The starting design was a nanobody set against a putative addiction module antidote protein from Hyphomicrobiales. Structures and outcomes here were all computed, so the effects on binding, however reasonable they look, are predictions and not measurements.

Target sequence: MKKKKLDVSRKLDTPEQQGAYIGRAVATGDAPTIRNAVGVVARKRGMTHIASTTNLNRESLYRALGDQGNPEFATMLKVMKALGLKLSVASIASTARAKAKAEKKRSA

Starting nanobody: EVQLQASGGGLVQAGGSLRLSCAASGSNFEDIVLAWYRQSPGKERELVAKSLLDFSKYADSVKGRFTISNDAAKNTVDLQMNSLKPEDTAVYYCNAVLFRLRSGVISLSSVWGQGTQVTVSS

Co-folded model of the target and the binder:
Amino acid sequence: MKKKKLDVSRKLDTPEQQGAYIGRAVATGDAPTIRNAVGVVARKRGMTHIASTTNLNRESLYRALGDQGNPEFATMLKVMKALGLKLSVASIASTARAKAKAEKKRSA
Amino acid sequence: EVQLQASGGGLVQAGGSLRLSCAASGSNFEDIVLAWYRQSPGKERELVAKSLLDFSKYADSVKGRFTISNDAAKNTVDLQMNSLKPEDTAVYYCNAVLFRLRSGVISLSSVWGQGTQVTVSS
């Protein structure tokens, strides 16, 4: 299957746009999609700069964030930090589950 | 607040086709990732199709038969189901994952729509 080329006209000019692009990738929950999105932004900002900021080997970074890469989680965290991004986590608590239960009661 | 409404289910004979639609209200589509799941009686809910940035991901059992797509005119994410089989019988649900970006922090939340029944008779 031929990989789609990312739309270079997509606006990734600001840190906010770049963060939103990565955020959407994270929302998919798909590891290759997330890796590729981080790679696009890292290349946009300059891989030499990211490698220097994270104290990572530049060639290793190119390989890790490429199509066939499988970066360690620590590598992803370092790169995301260099991009000015953090992930936050919360317990899975479903307010939608409570609403759905109330709706089922009403219809029963 | 985001609400999802799934439609397009029904009864169809094996080999037939259906098109499901998922409409999201109360949010900007650029901030939403949509997916289709299904649940057969006695089974856990399973992923059917998910939109990724450049590609779509499908369950192996539906590859080549189902296609997920955006319909910008209707503001929906659709699931075209062709060559339907009795084992495709299930309640189909759409799911949205919303993300927020605030001061460099990415936060996620998830919303489920009401299901729509698909029944494929042999």
């Amino acid at each position: 299957m031929k990989k789609k080329k990312l739309d270079v006209s997509r606006k990734l000019d600001t840190p906010e746009q770049q963060g939103a692009y990565i955020g959407r990738a994270v929302a998919t929950g798909d590891a290759p999609t997330i890796r590729n999105a981080v790679g696009v932004v890292a290349r946009k900002r300059g891989m030499t700069h990211i490698a220097s900021t994270t104290n990572l080997n530049r060639e290793s970074l190119y390989r890790a964030l490429g199509d066939q890469g499988n970066p360690e989680f620590a590598t992803m965290l370092k790169v995301m930090k260099a991009l000015g991004l953090k992930l936050s986590v919360a317990s899975i608590a479903s307010t939608a589950r409570a609403k759905a239960k109330a709706e089922k009661k009403r219809s029963a | 607040e985001v609400q999802l409404q799934a439609s397009g289910g029904g009864l169809v004979q094996a080999g037939g086709s259906l098109r499901l639609s998922c409409a999201a209200s109360g949010s900007n589509f650029e901030d939403i990732v949509l997916a289709w799941y299904r649940q057969s009686p006695g089974k856990e809910r399973e992923l059917v199709a998910k939109s990724l940035l450049d590609f779509s991901k499908y369950a192996d059992s539906v590859k080549g038969r189902f296609t997920i797509s955006n319909d910008a005119a209707k503001n929906t994410v659709d699931l075209q189901m062709n060559s339907l089989k009795p084992e495709d019988t299930a309640v189909y649900y759409c799911n949205a994952v919303l993300f927020r970006l605030r001061s460099g922090v990415i936060s996620l939340s998830s919303v489920w729509g009401q299901g729509t029944q698909v029944t494929v008779s042999s």

Residues are numbered sequentially along each chain, not by an antibody scheme. The nanobody's CDR3 loop lay across a target helix, with its Val97, Phe99, Leu101, Ile106 and Leu108 covering the target's surface from Glu16 to Ala27. The binder's Gly104 and Ile106 also made backbone hydrogen bonds to a target strand at Lys86 and Ser88. CDR1 met the target's Arg24, Ala27 and Thr28, while in CDR2, Lys50 hydrogen-bonded to the backbone of the target's Thr28 and Lys57 formed a salt bridge with its Asp30.

## Trial 1: Position 56

Mutating serine 56 to threonine in CDR2 was predicted to be neutral. The pose shifted, but neither side chain kept a steady contact with the target, so the extra methyl group probably had little to act on. The starting design stayed in place.

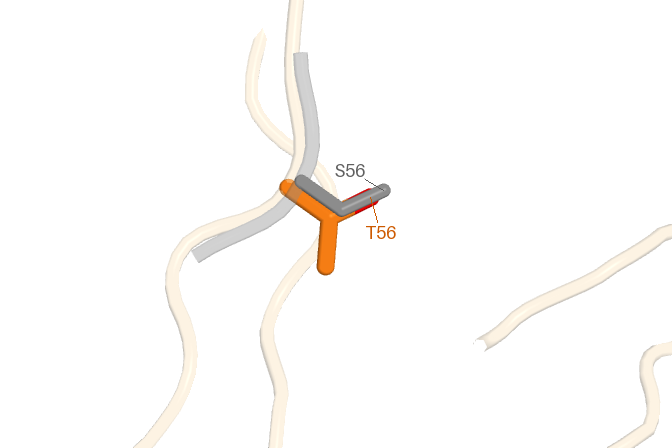
Serine 56 to threonine, with the old binder laid onto the new pose, the old side chain gray and the new one orange; target residues, blue in these close-ups, are too distant to appear here. Each close-up shows one of several predicted models, with close polar atoms joined by dashes; the text goes by what most predictions agree on, which may be fewer bonds.

## Trial 2: Positions 97 and 101

Changing valine 97 to aspartate and leucine 101 to valine, both in CDR3, was predicted to be damaging. Val97 had rested on the target's Ala27, and Leu101 on its Glu16, Gly19 and Ala20. The variant could not be placed reliably and was dropped. A charge against alanine or a shorter reach toward the helix could each explain the loss.

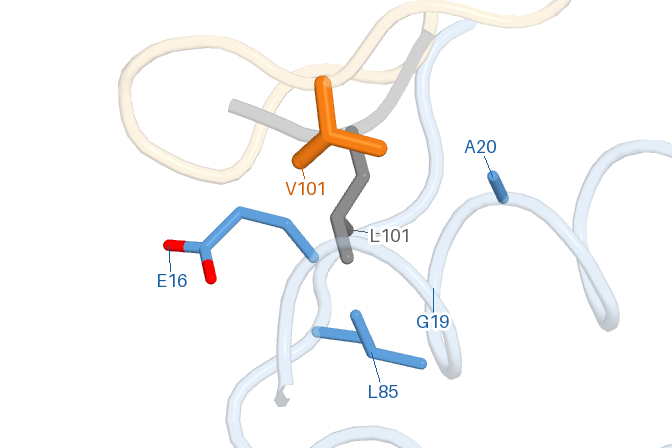
Leucine 101 to valine, near the target's Glu16, Gly19 and Ala20.

## Trial 3: Positions 99 and 106

Phenylalanine 99 to leucine with isoleucine 106 to glycine was predicted to be deleterious. Phe99 had covered the target's Ala20, Gly23, Arg24 and Ala27, while Ile106 sat against its Ile22, Gly23 and Leu87. Glycine would remove that second side chain and might loosen the backbone pairing with the target strand. With no dependable pose and both mutations made together, the cause stayed uncertain, and neither was kept.

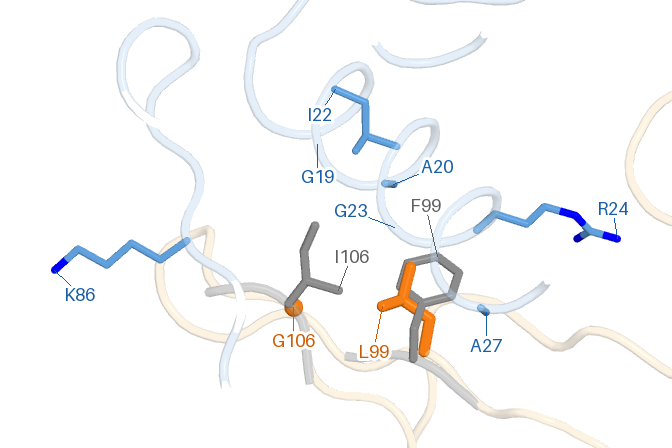
Isoleucine 106 to glycine and phenylalanine 99 to leucine, laid onto the earlier pose beside the target's Ile22, Gly23, Arg24 and Ala27.

## Trial 4: Position 104

Glycine 104 to methionine was predicted to be tolerated. The backbone hydrogen bond to the target's Lys86 survived, and the new side chain reached its Pro15, Glu16 and Leu85. Elsewhere, the binder's Glu1 lost a salt bridge to the target's Lys99. The added packing brought no net gain, so glycine stayed.

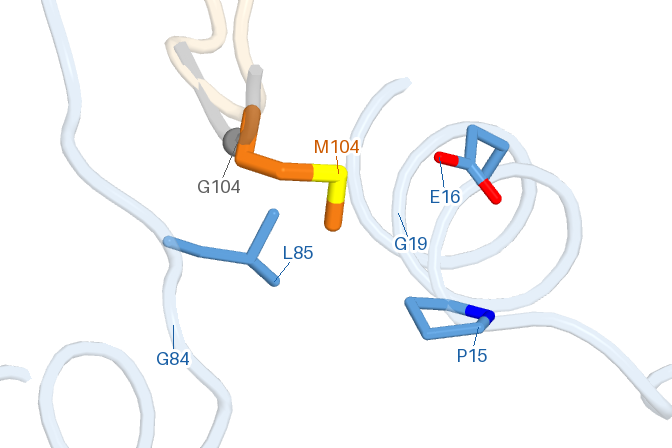
Glycine 104 to methionine, beside the target's Pro15, Glu16 and Leu85.

## Trial 5: Position 55

Replacing phenylalanine 55 with tryptophan in CDR2 was predicted to be beneficial. Phenylalanine had touched the target's Met1. In a shifted pose, tryptophan lay against the target's Leu6, Thr28 and Asp30 and hydrogen-bonded to its Thr33. The indole ring offers a broader face and a hydrogen-bond donor that phenylalanine lacks, which probably suited this partly polar patch.

The binder's Leu52 also exchanged contact with the target's Asp30 for Leu6 and Arg24, while the binder's Leu53 drew away from Arg24 and Ala25. This became the best design so far.

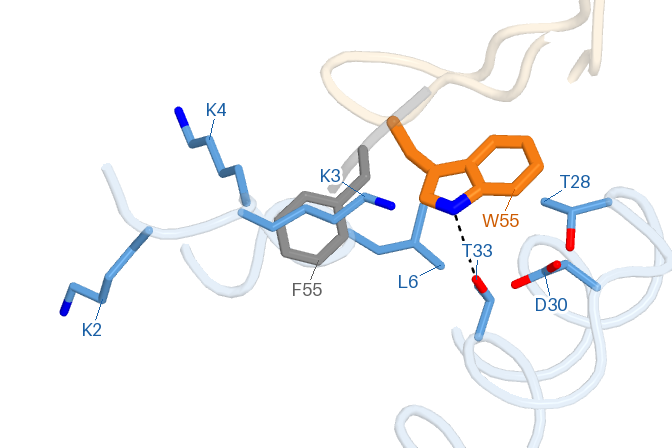
Phenylalanine 55 to tryptophan, among the target's Leu6, Thr28, Asp30 and Thr33.

## Trial 6: Positions 52 and 54

Leucine 52 to phenylalanine together with aspartate 54 to tyrosine was predicted to be severely damaging. Leu52 had nestled against the target's Leu6 and Arg24, whereas Asp54 only grazed its Lys4. The new aromatic rings may have crowded CDR2, though no trustworthy pose emerged to show it. Both were discarded.

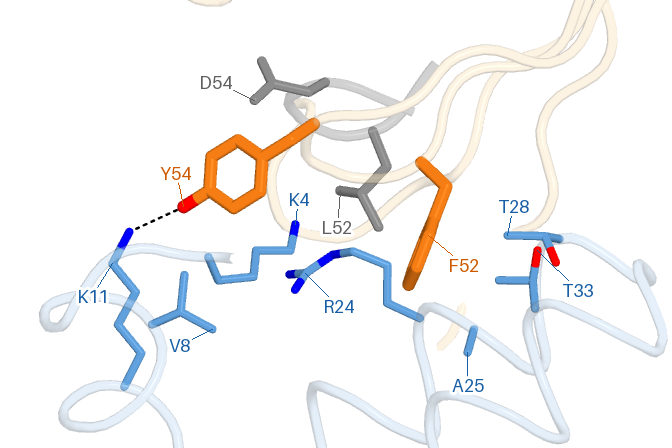
Leucine 52 to phenylalanine and aspartate 54 to tyrosine, near the target's Lys4, Arg24 and Thr28.

## Trial 7: Positions 30 and 52

A damaging effect was predicted for glutamate 30 to isoleucine with leucine 52 to serine. Glu30, in CDR1, had only brushed the target's Arg24. Small, polar serine would give up much of Leu52's packing on the target's Leu6 and Arg24, so leucine's size and shape may have mattered. The placement was uncertain, however, and the mutation at 30 could also have contributed. The pair was set aside.

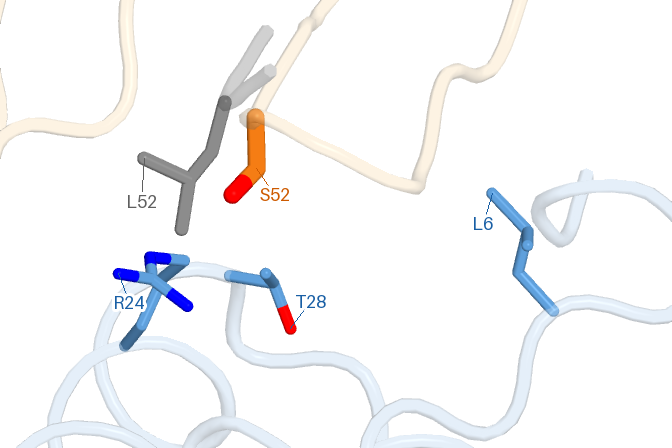
Leucine 52 to serine, with the target's Leu6, Arg24 and Thr28.

## Trial 8: Positions 99 and 107

Phenylalanine 99 to leucine, this time with serine 107 to leucine, was predicted to be deleterious. Phe99 had lain on the target's Ala20, Gly23 and Arg24, and Ser107 had scarcely reached its Ser88. The variant had no reliable pose and was not kept. Leucine at 99 had now appeared in two losing pairs, which raised suspicion without isolating its effect.

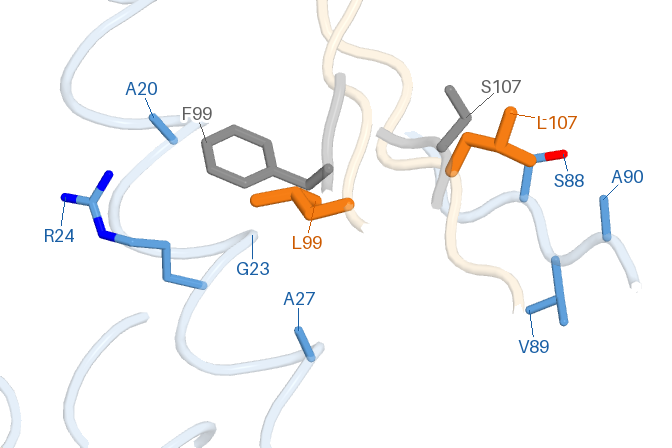
Phenylalanine 99 to leucine and serine 107 to leucine, near the target's Ala20, Gly23, Arg24 and Ser88.

## Trial 9: Position 104

Glycine 104 to tyrosine was predicted to be strongly deleterious. Glycine had hydrogen-bonded through its backbone to the target's Lys86, and the variant could not be positioned with confidence. Since flexible methionine had been tolerated on the starting design, the difficulty may have been fitting a rigid, bulky ring beside the strand. Glycine remained.

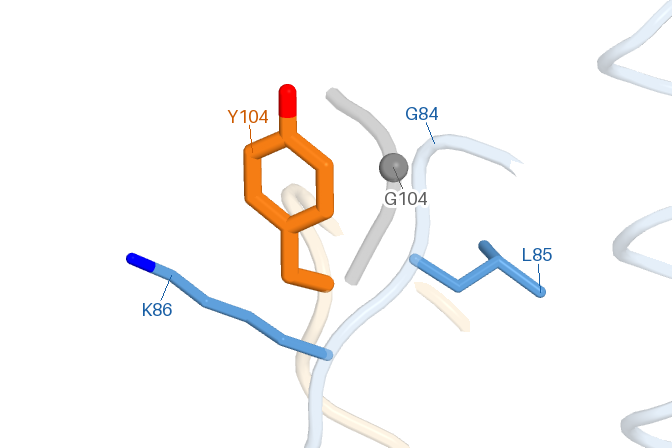
Glycine 104 to tyrosine, next to the target's Gly84, Leu85 and Lys86.

## Trial 10: Positions 33 and 105

Valine 33 to methionine in CDR1 and valine 105 to threonine in CDR3 were together predicted to be advantageous. Met33 kept valine's contacts with the target's Ala27 and Thr28, Thr105 still lay against its Lys86, and the binder's Leu101 gained packing on the target's Ala20. Methionine may have fitted the helix end more closely, or threonine may have suited a lysine neighbor better, but the contacts changed too little to tell. Both mutations entered the best design so far.

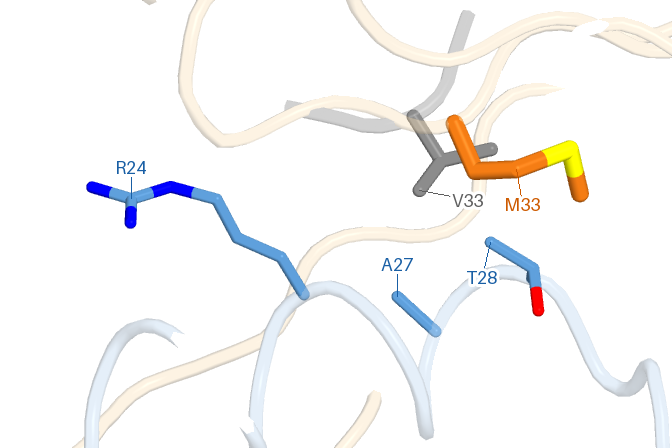
Valine 33 to methionine, by the target's Arg24, Ala27 and Thr28.

## Trial 11: Positions 99 and 107

The pairing of phenylalanine 99 to methionine and serine 107 to threonine was predicted to be beneficial. Met99 touched the target's Gly23, a smaller footprint than the ring's, while Thr107 packed on the Ser88 that serine had hardly reached. The binder's Leu108 gained a backbone hydrogen bond to the target's Ala90, and the binder's Asp31 came against Arg24. The binder's Leu52 and Thr105 lost contact with Thr28 and Lys86, respectively.

Threonine favors extended backbones and may have helped lengthen the strand pairing, although the credit could not be divided. Both mutations were carried forward.

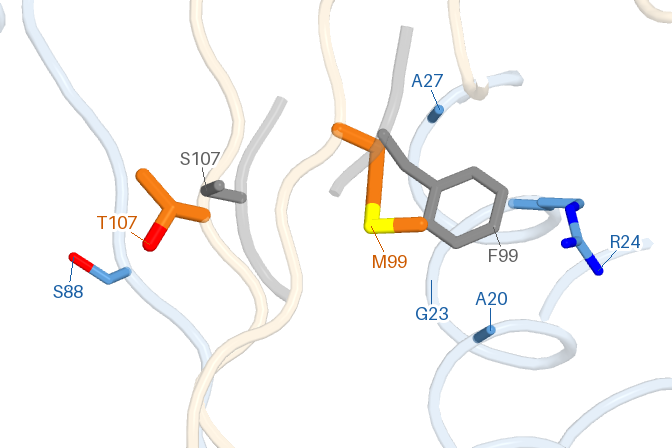
Phenylalanine 99 to methionine and serine 107 to threonine, with the target's Gly23, Arg24 and Ser88.

## Trial 12: Positions 31 and 33

Aspartate 31 to asparagine with methionine 33 to threonine, both in CDR1, was predicted to be damaging. At 31, a salt bridge to the target's Arg24 became a hydrogen bond. Thr33 touched the target's Ala27 and Thr28, where methionine had been resting on Thr28. The pose shifted and CDR2 rearranged, with the binder's Leu53 gaining the target's Tyr21 and Arg24 but Trp55 losing its hold on Thr28 and Asp30. That loss may have outweighed the new contacts, and the pair was rejected.

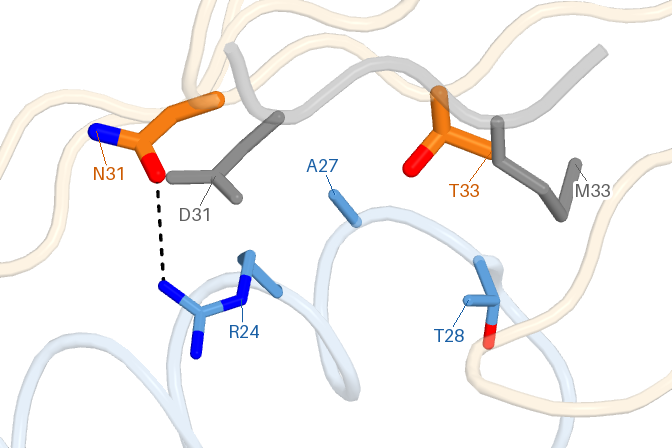
Methionine 33 to threonine and aspartate 31 to asparagine, beside the target's Arg24, Ala27 and Thr28.

## Trial 13: Positions 52 and 106

Leucine 52 to methionine plus isoleucine 106 to leucine was predicted to be highly deleterious. Leu52 had leaned on the target's Arg24. Ile106 had fitted among the target's Ile22, Gly23, Leu85 and Leu87 while its backbone bonded to Lys86 and Ser88. Both mutations preserved hydrophobic character, so shape may have been the problem, since leucine branches farther from the backbone than isoleucine. No convincing pose was available to assign blame, and neither was retained.

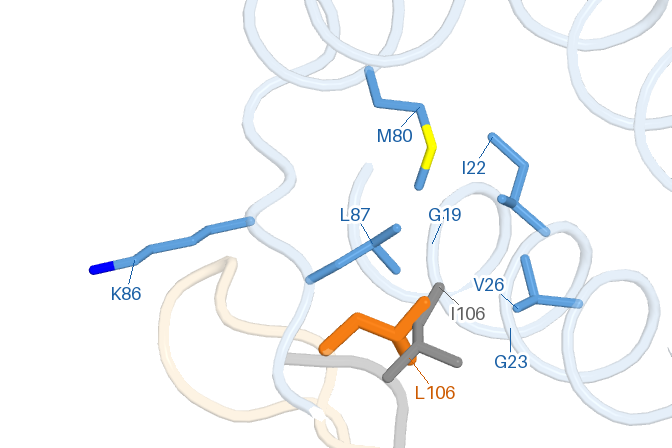
Isoleucine 106 to leucine, among the target's Ile22, Gly23, Val26 and Leu87.

## Trial 14: Positions 31 and 99

For aspartate 31 to glutamine and methionine 99 to aspartate, the predicted effect was severely damaging. Asp31 had formed a salt bridge with the target's Arg24, and Met99 had covered its Gly23. A carboxylate pressed against that helix surface would shed water with little in return, a plausible cause, though glutamine's longer reach could also have hurt. The variant's placement was unreliable, and it was dropped.

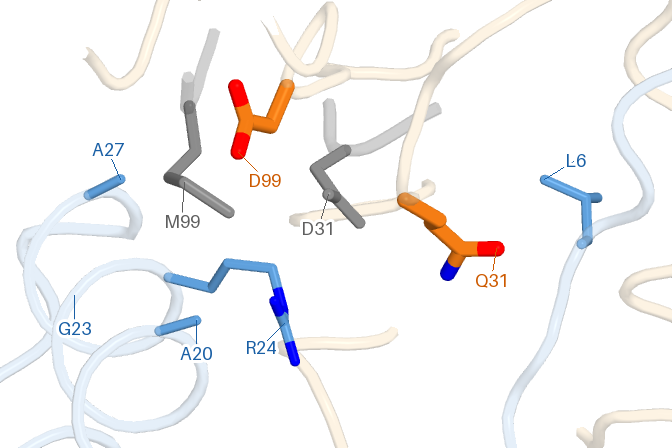
Aspartate 31 to glutamine and methionine 99 to aspartate, near the target's Ala20, Gly23 and Arg24.

## Trial 15: Position 31

On its own, aspartate 31 to asparagine was predicted to be advantageous. A hydrogen bond again replaced the salt bridge to the target's Arg24, while the binder's Leu52 regained the target's Thr28 and the binder's Thr105 regained Lys86. A neutral amide of aspartate's size may be easier to bury while still engaging the arginine. The result also pointed to threonine at 33 as the liability in trial 12. Asn31 joined the best design so far.

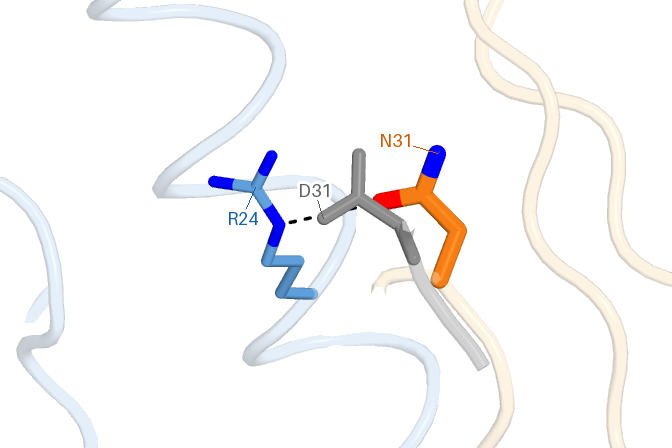
Aspartate 31 to asparagine, facing the target's Arg24.

## Trial 16: Positions 101 and 107

Leucine 101 to histidine with threonine 107 to glutamine was predicted to be deleterious. His101 kept the contacts with the target's Glu16, Gly19 and Ala20 and added a hydrogen bond to Glu16. Gln107 still touched the target's Ser88, and the binder's Met99 gained Arg24. These contacts did not explain the decline. Burying a polar ring or losing threonine's strand preference might have been responsible, and both mutations were left behind.

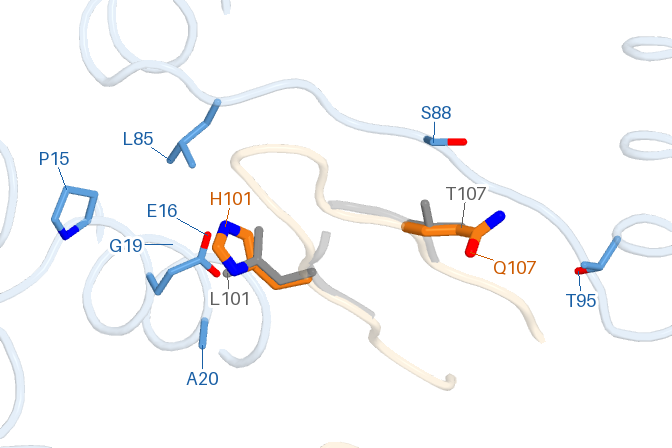
Leucine 101 to histidine and threonine 107 to glutamine, with the target's Glu16, Gly19, Ala20 and Ser88.

## Trial 17: Position 104

Glycine 104 to phenylalanine was predicted to be damaging. The ring packed on the target's Pro15 and Glu16 and the backbone bond to its Lys86 persisted, so the contacts gave no obvious reason. Alongside the results for tyrosine and methionine, this suggested that the loop accommodated a flexible side chain more easily than an aromatic one. Glycine was kept.

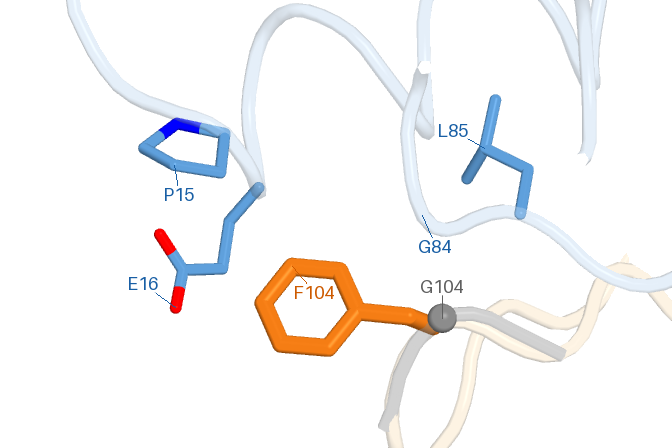
Glycine 104 to phenylalanine, beside the target's Pro15, Glu16 and Leu85.

## Trial 18: Position 101

Leucine 101 to proline was predicted to be strongly deleterious. Leucine had spanned the target's Glu16, Gly19 and Ala20, and the variant found no credible pose. Proline has a short reach and constrains the backbone, so it may have both removed packing and distorted CDR3. It was not adopted.

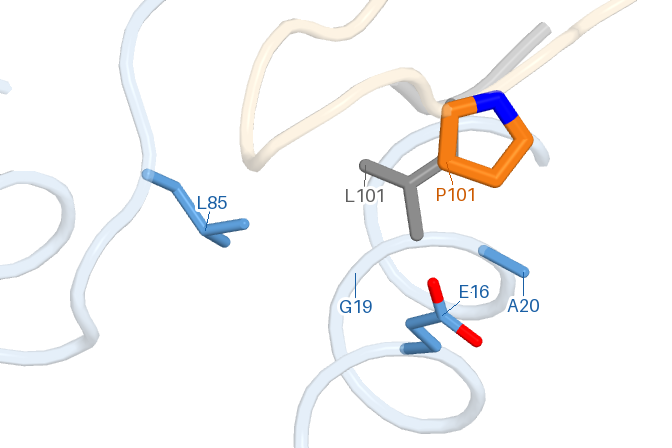
Leucine 101 to proline, near the target's Glu16, Gly19 and Ala20.

## The resulting design

The best design overall came from trial 15. It carried Asn31, Met33, Trp55, Met99, Thr105 and Thr107, had a confidently modelled interface, and was predicted to be far better than the start.

Final nanobody: EVQLQASGGGLVQAGGSLRLSCAASGSNFENIMLAWYRQSPGKERELVAKSLLDWSKYADSVKGRFTISNDAAKNTVDLQMNSLKPEDTAVYYCNAVLMRLRSGTITLSSVWGQGTQVTVSS

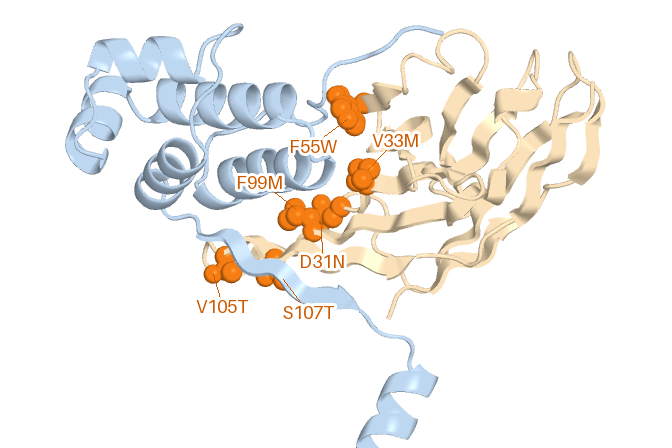
The whole final complex, with the target pale blue, the binder pale orange and the side chains that differ from the start shown as orange spheres.

Against this target, the predictions favored a CDR3 that laid nonpolar side chains on the helix and paired its backbone with the strand. The binder's Val97, Met99, Leu101, Ile106 and Leu108 covered the target's helical surface from Glu16 to Ala27, while its Gly104, Ile106 and Leu108 hydrogen-bonded to the target's Lys86, Ser88 and Ala90. Threonine at binder positions 105 and 107 suited this arrangement, though each arrived with another mutation, as did the methionines at 33 and 99.

The clearest individual preferences were tryptophan at binder position 55, combining broad packing with a hydrogen bond to the target's Thr33, and asparagine at 31, facing the target's Arg24. Around them, the favored design kept Leu52 against the target's Arg24 and Thr28, Lys50 bonded to the Thr28 backbone, and Lys57 paired with Asp30.

The predictions argued against aromatic rings at binder position 104, proline at 101 and, alongside Asn31, threonine at 33. More tentatively, because the evidence came from paired mutations, they disfavored aspartate at 97 or 99, leucine at 99, and replacing Leu52 or Ile106. Throughout, they favored side chains that fitted the existing arrangement, and extra contacts alone did not ensure a predicted gain.